Antibody variants against a Synergistota thioesterase

The target was a thioesterase family protein from Synergistota. Its binding site was a mostly helical surface that mixed hydrophobic and charged side chains.

Target sequence: MYHEIAISLRVRYSETDQMGIVYYANYLTWFEIGRTEYCRALGIPYTKWEEEGVLLPVVEASCRYLSPARYDDNLTVTTWVEEIKVSSMRFGYRIEREEDKKTLAEGTTRHAFVDKEGKLLRRKHPFYLWIQKLIEEK

The starting antibody Fv: VH: QITLKESGPTLVKPTQTLTLTCTFSGFTLNAMPIGVSWIRQPPGKALEWLASIFSNDIKTYNPSLKSRLTVTKDTSKNQVVLTMTNMDPVDTATYYCAREDKFYLDYWGQGTLVTVSS VL: DIQMTQSPSSLSTSVGDRVTITCRASQDIYFALAWYQQKPGKAPKLLIYDRSKLQSGVASRFSGSGSGTDFTFTISSLQPEDVATYFCQQAANGVITFGQGTKLEIK

Co-folded model of the target and the binder:
């Protein structure tokens, strides 16, 4: 069981095409909102990571589109950490429409831990240790 | 509002097992990142961390003492229990429990002196 | 295996003086450093967390600074009630380690 953080958002007209269907790339923006709020809810917002010299570039992203989101849908974006390693971590995501509880998309992003020069961090930093405690199962 | 209190024996003979209970109020051990930690302090000496237990039942131990320590919790009673085996006179210390929040010990119990003597 | 070395081990100074205590980590601990005050016969009290942030209810004369491996705790103007032993603490590697303490006396 993962520690999950959920947020709500409403699909904006600017996120849709002329058929009222959300353009597929906007799902990745919703993933970003999810992981940003995940870290904030745990007391380690992205700004804290950056202040301490740990940057989190995306090195891989995937999204599986199961059913289209439409203009004015209410969505729940659920985010968790699937895996954390010394030099990287992977988030998982699930996007659901609130009205019918239908899963619209699932996905992952992988992030490297790098310093301000872009060099991979190879030590257990405090953010790694704290998230590791949160995601370890009993 | 947040309080912690240590309870258990104050005198233990060498080789016996020490069991201490931390009873707390003003918070619950039901959500990360909150945990409860055990720390000891020999008279006139430095603080030494022993163990921590978190709401998700993750446990961490001082590596030099790990074989002697067990920490458990009872969330319904707001209690955490420390067991330390094979007590020796060098283990004489004041034992504290404290709330751990994101790496730091923000609320401490008053401590209980445990004397290990024949 | 992170070791914390405090200096000085003891310090005697006058009311109103500026007090500086240092703590050195054997390796980079990023921000994961705290300072505690322990008055005689009492449990420790958290003063400073995340190397420089003041815990709620702590007087503004206390401050912390530093980076990497070298950290400083400062009392800007010593008061009589500040007689205590002060400890630094790290938690960067999943193990909590305290410095050996600095005993602060007045006079």
């Amino acid at each position: 069981m993962y520690h999950e953080i959920a947020i709500s958002l409403r699909v904006r007209y600017s996120e849709t095409d002329q058929m009222g269907i959300v353009y597929y790339a906007n799902y990745l923006t919703w993933f970003e909102i999810g992981r940003t709020e995940y870290c904030r809810a745990l007391g380690i917002p992205y700004t804290k990571w950056e202040e301490e010299g740990v940057l989190l570039p995306v090195v891989e992203a995937s999204c599986r589109y199961l059913s289209p989101a439409r203009y004015d849908d209410n969505l729940t974006v659920t985010t968790w950490v699937e895996e954390i390693k010394v030099s990287s971590m992977r988030f998982g995501y699930r996007i659901e429409r609130e009205e019918d509880k239908k899963t619209l998309a699932e996905g992952t992003t992988r992030h490297a831990f790098v310093d301000k020069e872009g060099k991979l961090l190879r030590r257990k930093h405090p953010f790694y240790l704290w998230i590791q405690k949160l995601i370890e199962e009993k | 509002q947040i309080t912690l209190k240590e309870s258990g024996p104050t005198l233990v003979k060498p080789t016996q097992t020490l069991t201490l209970t931390c009873t707390f109020s003003g918070f619950t051990l039901n959500a990360m990142p909150i945990g409860v930690s055990w720390i000891r302090q020999p008279p006139g000496k430095a603080l030494e961390w022993l163990a921590s237990i978190f709401s998700n039942d993750i446990k961490t131990y001082n590596p030099s003492l790990k074989s002697r320590l067990t920490v458990t919790k009872d969330t319904s009673k707001n209690q955490v229990v420390l067991t330390m085996t094979n007590m020796d006179p060098v283990d004489t210390a004041t034992y504290y429990c404290a709330r751990e929040d994101k790496f730091y010990l923000d609320y401490w119990g008053q401590g209980t002196l445990v004397t290990v003597s024949s | 295996d992170i070791q914390m070395t405090q200096s000085p081990s003891s310090l005697s100074t006058s009311v109103g003086d500026r007090v500086t205590i240092t703590c050195r980590a054997s390796q980079d601990i990023y921000f994961a450093l705290a300072w505690y005050q322990q008055k005689p016969g009492k449990a420790p009290k958290l003063l400073i967390y995340d190397r420089s942030k003041l815990q709620s209810g702590v007087a503004s004369r206390f401050s912390g600074s530093g980076s990497g491996t070298d950290f400083t705790f400062t009392i800007s103007s010593l008061q009589p009630e500040d007689v205590a032993t002060y400890f630094c603490q790290q938690a960067a590697n999943g193990v909590i380690t305290f410095g050996q303490g600095t005993k602060l006396e007045i006079k």

Residues are numbered sequentially along each chain. None of these antibodies was made or assayed; structures and binding effects alike were computed.

The first step mutated heavy-chain Glu100 to Tyr in CDR-H3, which likely made a looser binder than the starting design. The glutamate had formed a salt bridge with target Lys133, which a neutral ring could not replace. That may have been the cost, though the variant had no reliable pose to inspect.

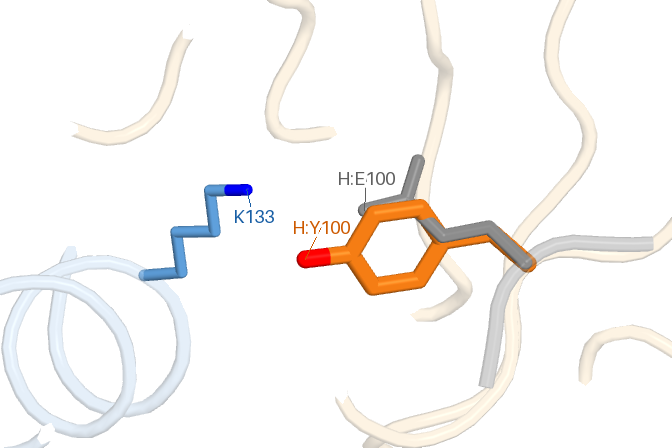
Heavy-chain Glu100 to Tyr beside target Lys133, with the old side chain gray, the new one orange and target residues blue. The close-ups each come from a single predicted structure, whose polar contacts are dashed; a bond that most other predictions lack is treated as absent in the text.

With light-chain Tyr30 to Trp and Phe31 to Met in CDR-L1, predicted binding was weaker than for the running best, still the starting design. Tyr30 had rested against target Val54, His125 and Pro126, and Phe31 against target Lys48, Glu52, Pro126 and Phe127. Aromatic rings stack well on proline, and the mutations may have disturbed that fit, but their contacts were uncertain and their effects inseparable.

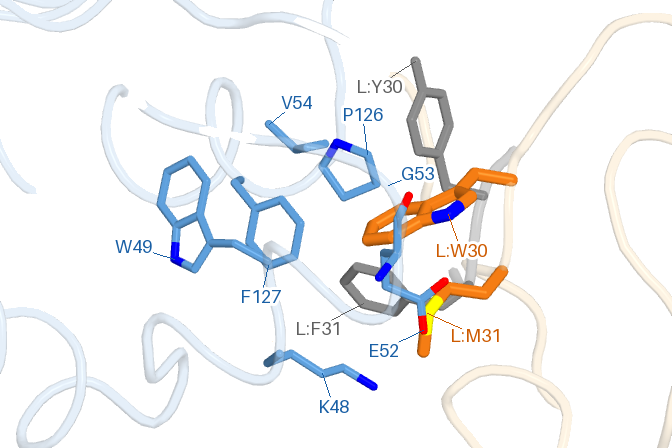
Light-chain Tyr30 to Trp and Phe31 to Met near target Glu52, Val54, Pro126 and Phe127.

Given heavy-chain Lys102 to Arg and light-chain Phe31 to Ile, the antibody's hold was expected to loosen. Lys102, in CDR-H3, had lain against target Trp130. Arginine preserved its charge, whereas isoleucine removed a ring from beside target Pro126. The variant could not be placed with confidence, and neither mutation could be blamed alone.

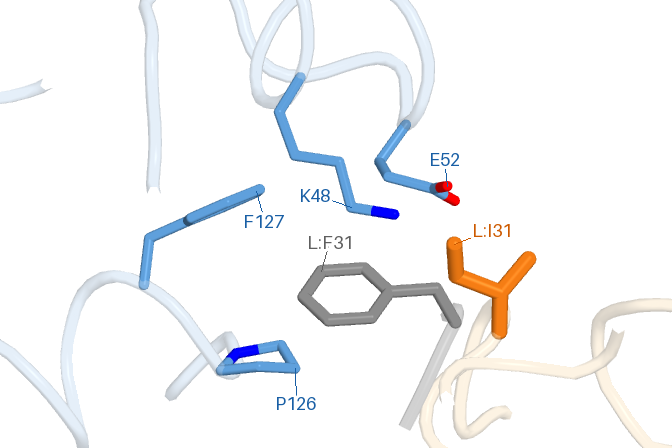
Light-chain Phe31 to Ile among target Lys48, Glu52, Pro126 and Phe127.

Heavy-chain Ile58 to Glu with Lys102 to Trp likely gave a looser binder. Ile58, in CDR-H2, had touched target Lys133 and Glu136. An acid near Glu136 or a bulky indole against target Trp130 might have been unfavorable, but no dependable pose settled the matter.

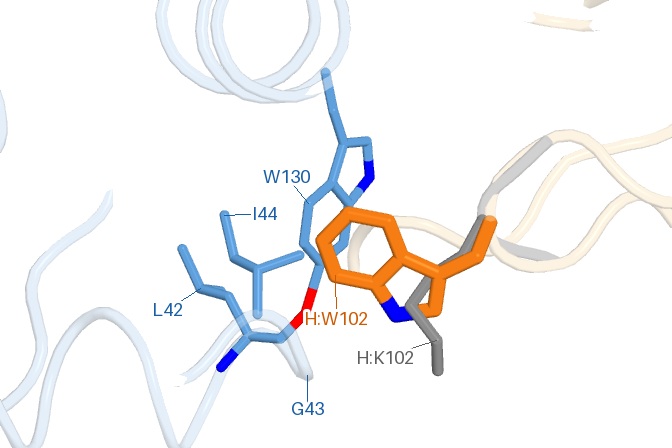
Heavy-chain Lys102 to Trp near target Leu42, Gly43, Ile44 and Trp130.

With heavy-chain Ile58 to Val and Lys102 to Val in place, predicted binding was far stronger, and this became the running best. Val58 met target Leu134 and Glu137 instead of Lys133 and Glu136, while Val102 kept target Trp130 and added Gly43. In CDR-H1, heavy-chain Met32 gained target Leu42, and heavy-chain Pro33 traded target Trp130 for Leu42 and Gly43. Hydrogen bonds were lost from heavy-chain Asn56 to the target Lys133 backbone and from light-chain Gln27 to target Arg123. The smaller side chains apparently let the heavy chain reseat on a hydrophobic patch, with the credit belonging to the pair.

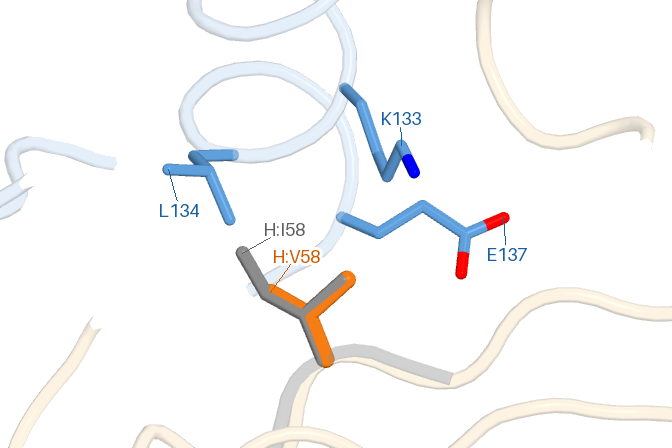
Heavy-chain Ile58 to Val beside target Lys133, Leu134 and Glu137.

After heavy-chain Val102 to Phe, the hold was expected to stay about the same, so valine remained. The ring gave up target Gly43, kept Trp130 and reached Ile44, Lys48, Pro126 and Phe127. Light-chain Lys53 gained a salt bridge to target Glu52 but also approached the like-charged target Lys48. The broader contact brought no clear predicted benefit.

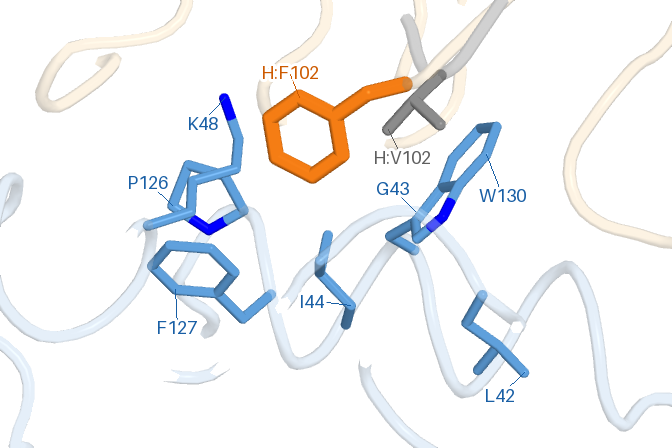
Heavy-chain Val102 to Phe among target Gly43, Ile44, Lys48, Pro126, Phe127 and Trp130.

Heavy-chain Val102 to Ile likely made a far looser binder than the running best. Valine had fitted against target Gly43 and Trp130, while isoleucine yielded no trustworthy pose. Since phenylalanine was tolerated, size alone was no explanation. Shape may have mattered, but the contacts did not show how.

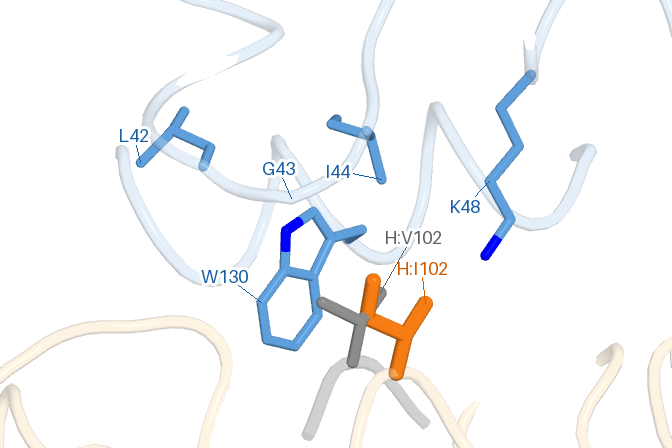
Heavy-chain Val102 to Ile near target Gly43, Ile44 and Trp130.

With heavy-chain Lys59 to Tyr in CDR-H2 and light-chain Gly94 to Asp in CDR-L3, computed binding was far weaker. The original residues had only grazed target Glu137 and Lys133, respectively, and the variant's placement was uncertain. Such marginal contacts did not explain the loss, although replacing glycine can strain a loop.

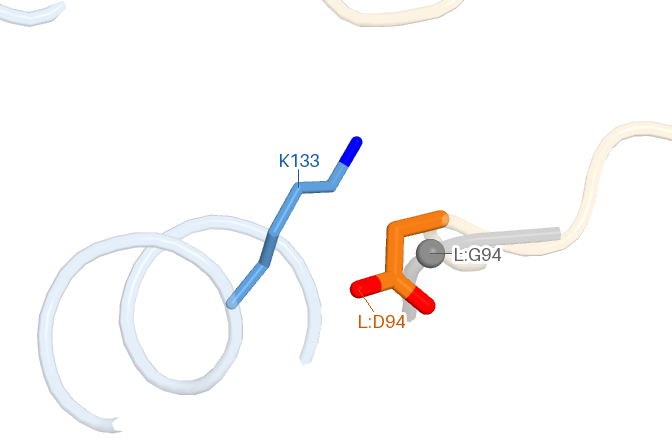
Light-chain Gly94 to Asp beside target Lys133.

Once light-chain Phe31 to His was introduced, the hold was predicted to loosen greatly. Phenylalanine had nestled among target Lys48, Glu52, Pro126 and Phe127, whereas the smaller, more polar histidine gave no reliable pose. This single mutation suggested that the position needed hydrophobic character, beyond simply a ring.

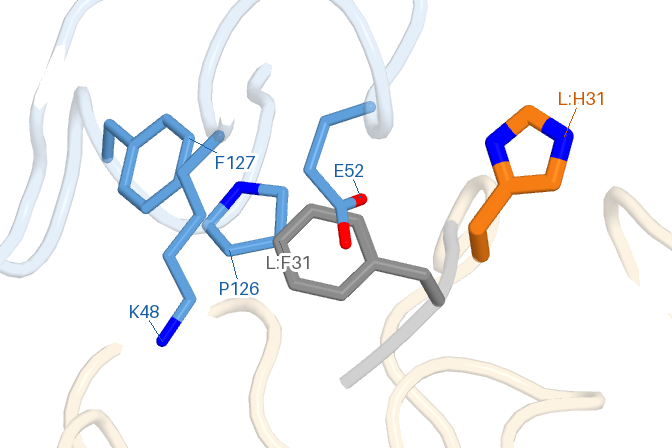
Light-chain Phe31 to His among target Lys48, Glu52, Pro126 and Phe127.

Heavy-chain Pro33 to Lys likely made a tighter binder, and it was carried forward. Lysine touched target Leu42 and Gly43 just as proline had. The difference appeared next door, where heavy-chain Met32 left target Leu134 and gained His3 and Ile5. Removing proline's backbone constraint may have let CDR-H1 adjust while lysine's aliphatic stem maintained the packing.

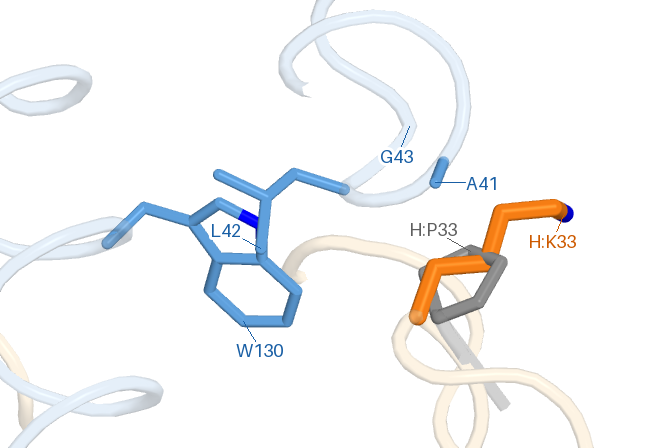
Heavy-chain Pro33 to Lys near target Ala41, Leu42, Gly43 and Trp130.

With heavy-chain Val102 to Ile and Phe103 to Ile, modelled binding was far weaker than for the running best. Val102 had contacted target Gly43 and Trp130, and Phe103 had spanned target Pro126 and Trp130; the new contacts were unresolved. Because Ile102 had already fared badly alone, this step could not establish what losing the ring cost.

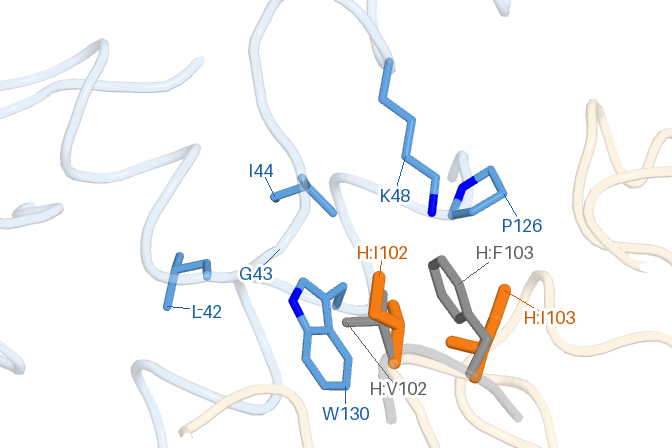
Heavy-chain Val102 to Ile and Phe103 to Ile near target Gly43, Pro126 and Trp130.

Given heavy-chain Asn56 to Arg in CDR-H2, the hold was expected to tighten greatly, making this the running best. Asparagine had by now been touching target His3 and hydrogen bonding to the Leu134 backbone. Arginine kept both and added a hydrogen bond to the target Met1 backbone, its length and multiple donors plausibly letting it bridge the two segments. Heavy-chain Met32 also gained target Tyr38 and Ala41, although heavy-chain Glu100 lost its salt bridge to target Lys133.

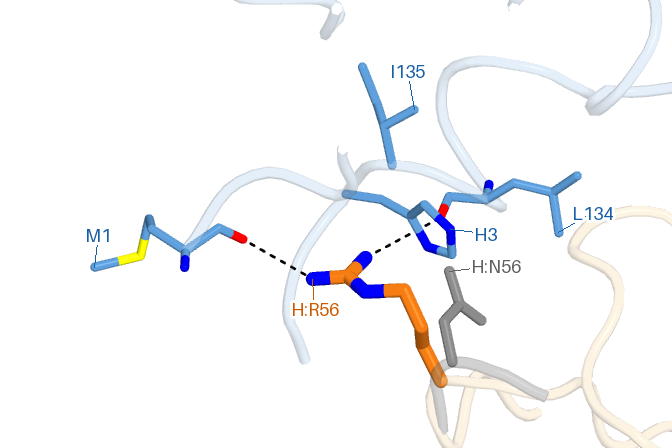
Heavy-chain Asn56 to Arg among target Met1, His3, Leu134 and Ile135.

Heavy-chain Lys33 to Ala likely produced a far looser binder. Alanine retained target Leu42 but lost Gly43, which both proline and lysine had reached. Freedom from proline therefore seemed insufficient without enough side chain to cover this patch.

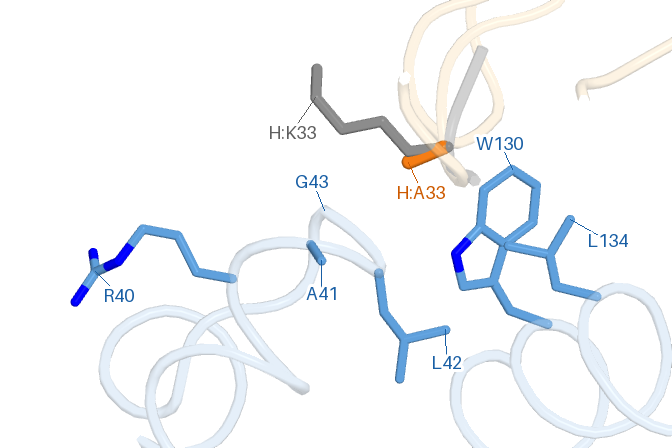
Heavy-chain Lys33 to Ala near target Ala41, Leu42 and Gly43.

With light-chain Tyr30 to Met, predicted binding was weaker. Methionine still lay against target His125 and Pro126. Heavy-chain Val58 lost target Lys133, but heavy-chain Glu100 regained its bridge to that lysine and light-chain Ala32 touched target Pro126. These exchanges did not clearly explain the result; perhaps a rigid ring suited the surface better than a flexible chain.

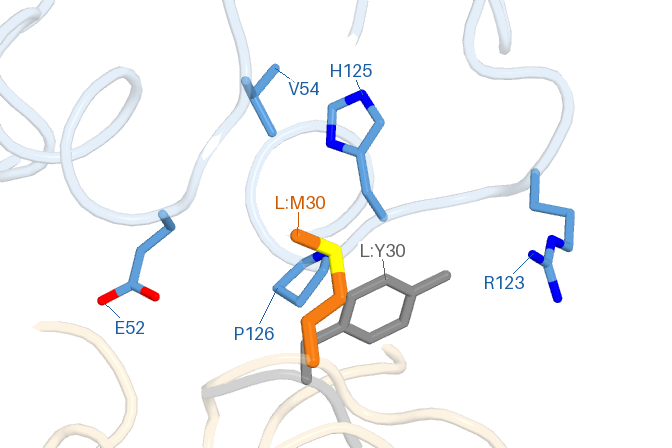
Light-chain Tyr30 to Met beside target Val54, His125 and Pro126.

After light-chain Arg51 to His in CDR-L2, the hold was expected to loosen. Arginine had formed a salt bridge with target Glu52, while the shorter, largely neutral histidine made no persistent contact. Losing that charge pair was the probable cause, though heavy-chain Met32 also slipped off target Ala41.

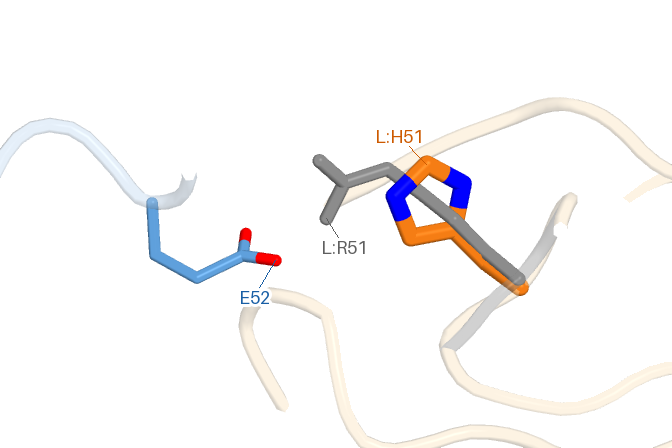
Light-chain Arg51 to His beside target Glu52.

The best design overall carried heavy-chain Pro33 to Lys, Asn56 to Arg, Ile58 to Val and Lys102 to Val, with the light chain unchanged. It had a confidently modelled interface and was predicted to bind far better than the start.

Its sequence: VH: QITLKESGPTLVKPTQTLTLTCTFSGFTLNAMKIGVSWIRQPPGKALEWLASIFSRDVKTYNPSLKSRLTVTKDTSKNQVVLTMTNMDPVDTATYYCAREDVFYLDYWGQGTLVTVSS VL: DIQMTQSPSSLSTSVGDRVTITCRASQDIYFALAWYQQKPGKAPKLLIYDRSKLQSGVASRFSGSGSGTDFTFTISSLQPEDVATYFCQQAANGVITFGQGTKLEIK

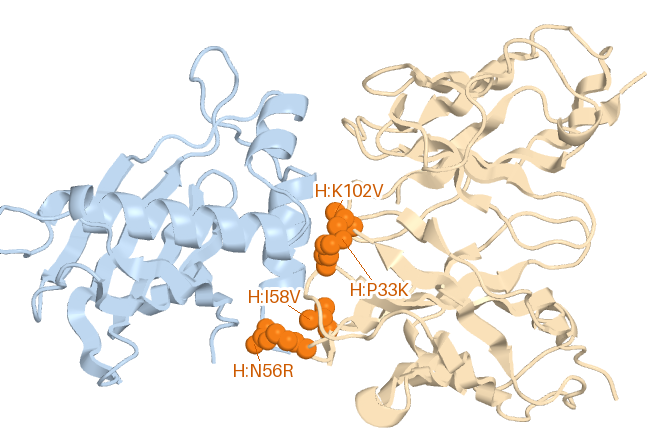
The final complex, with the target pale blue, the antibody pale orange and the mutated side chains as orange spheres.

For this target, the predictions favored hydrophobic packing supported by long polar side chains. On the heavy chain, that meant Met32 and Lys33 over target Leu42; Phe54, Val102 and Phe103 around target Trp130; a compact Val58 by target Lys133; and Arg56 reaching the target backbone at Met1 and Leu134. On the light chain, they favored Tyr30 and Phe31 around target Pro126 and Arg51 opposite target Glu52. Light-chain Asp28, Asp50 and Lys53 paired with target Arg123, Lys48 and Glu51, respectively, but were never varied.

The predictions disfavored replacing either of those light-chain rings, removing the charge at light-chain position 51, or placing alanine at heavy-chain position 33 or tyrosine at 100. Heavy-chain position 102 accepted valine or phenylalanine but not isoleucine, so even a conservative mutation there called for caution.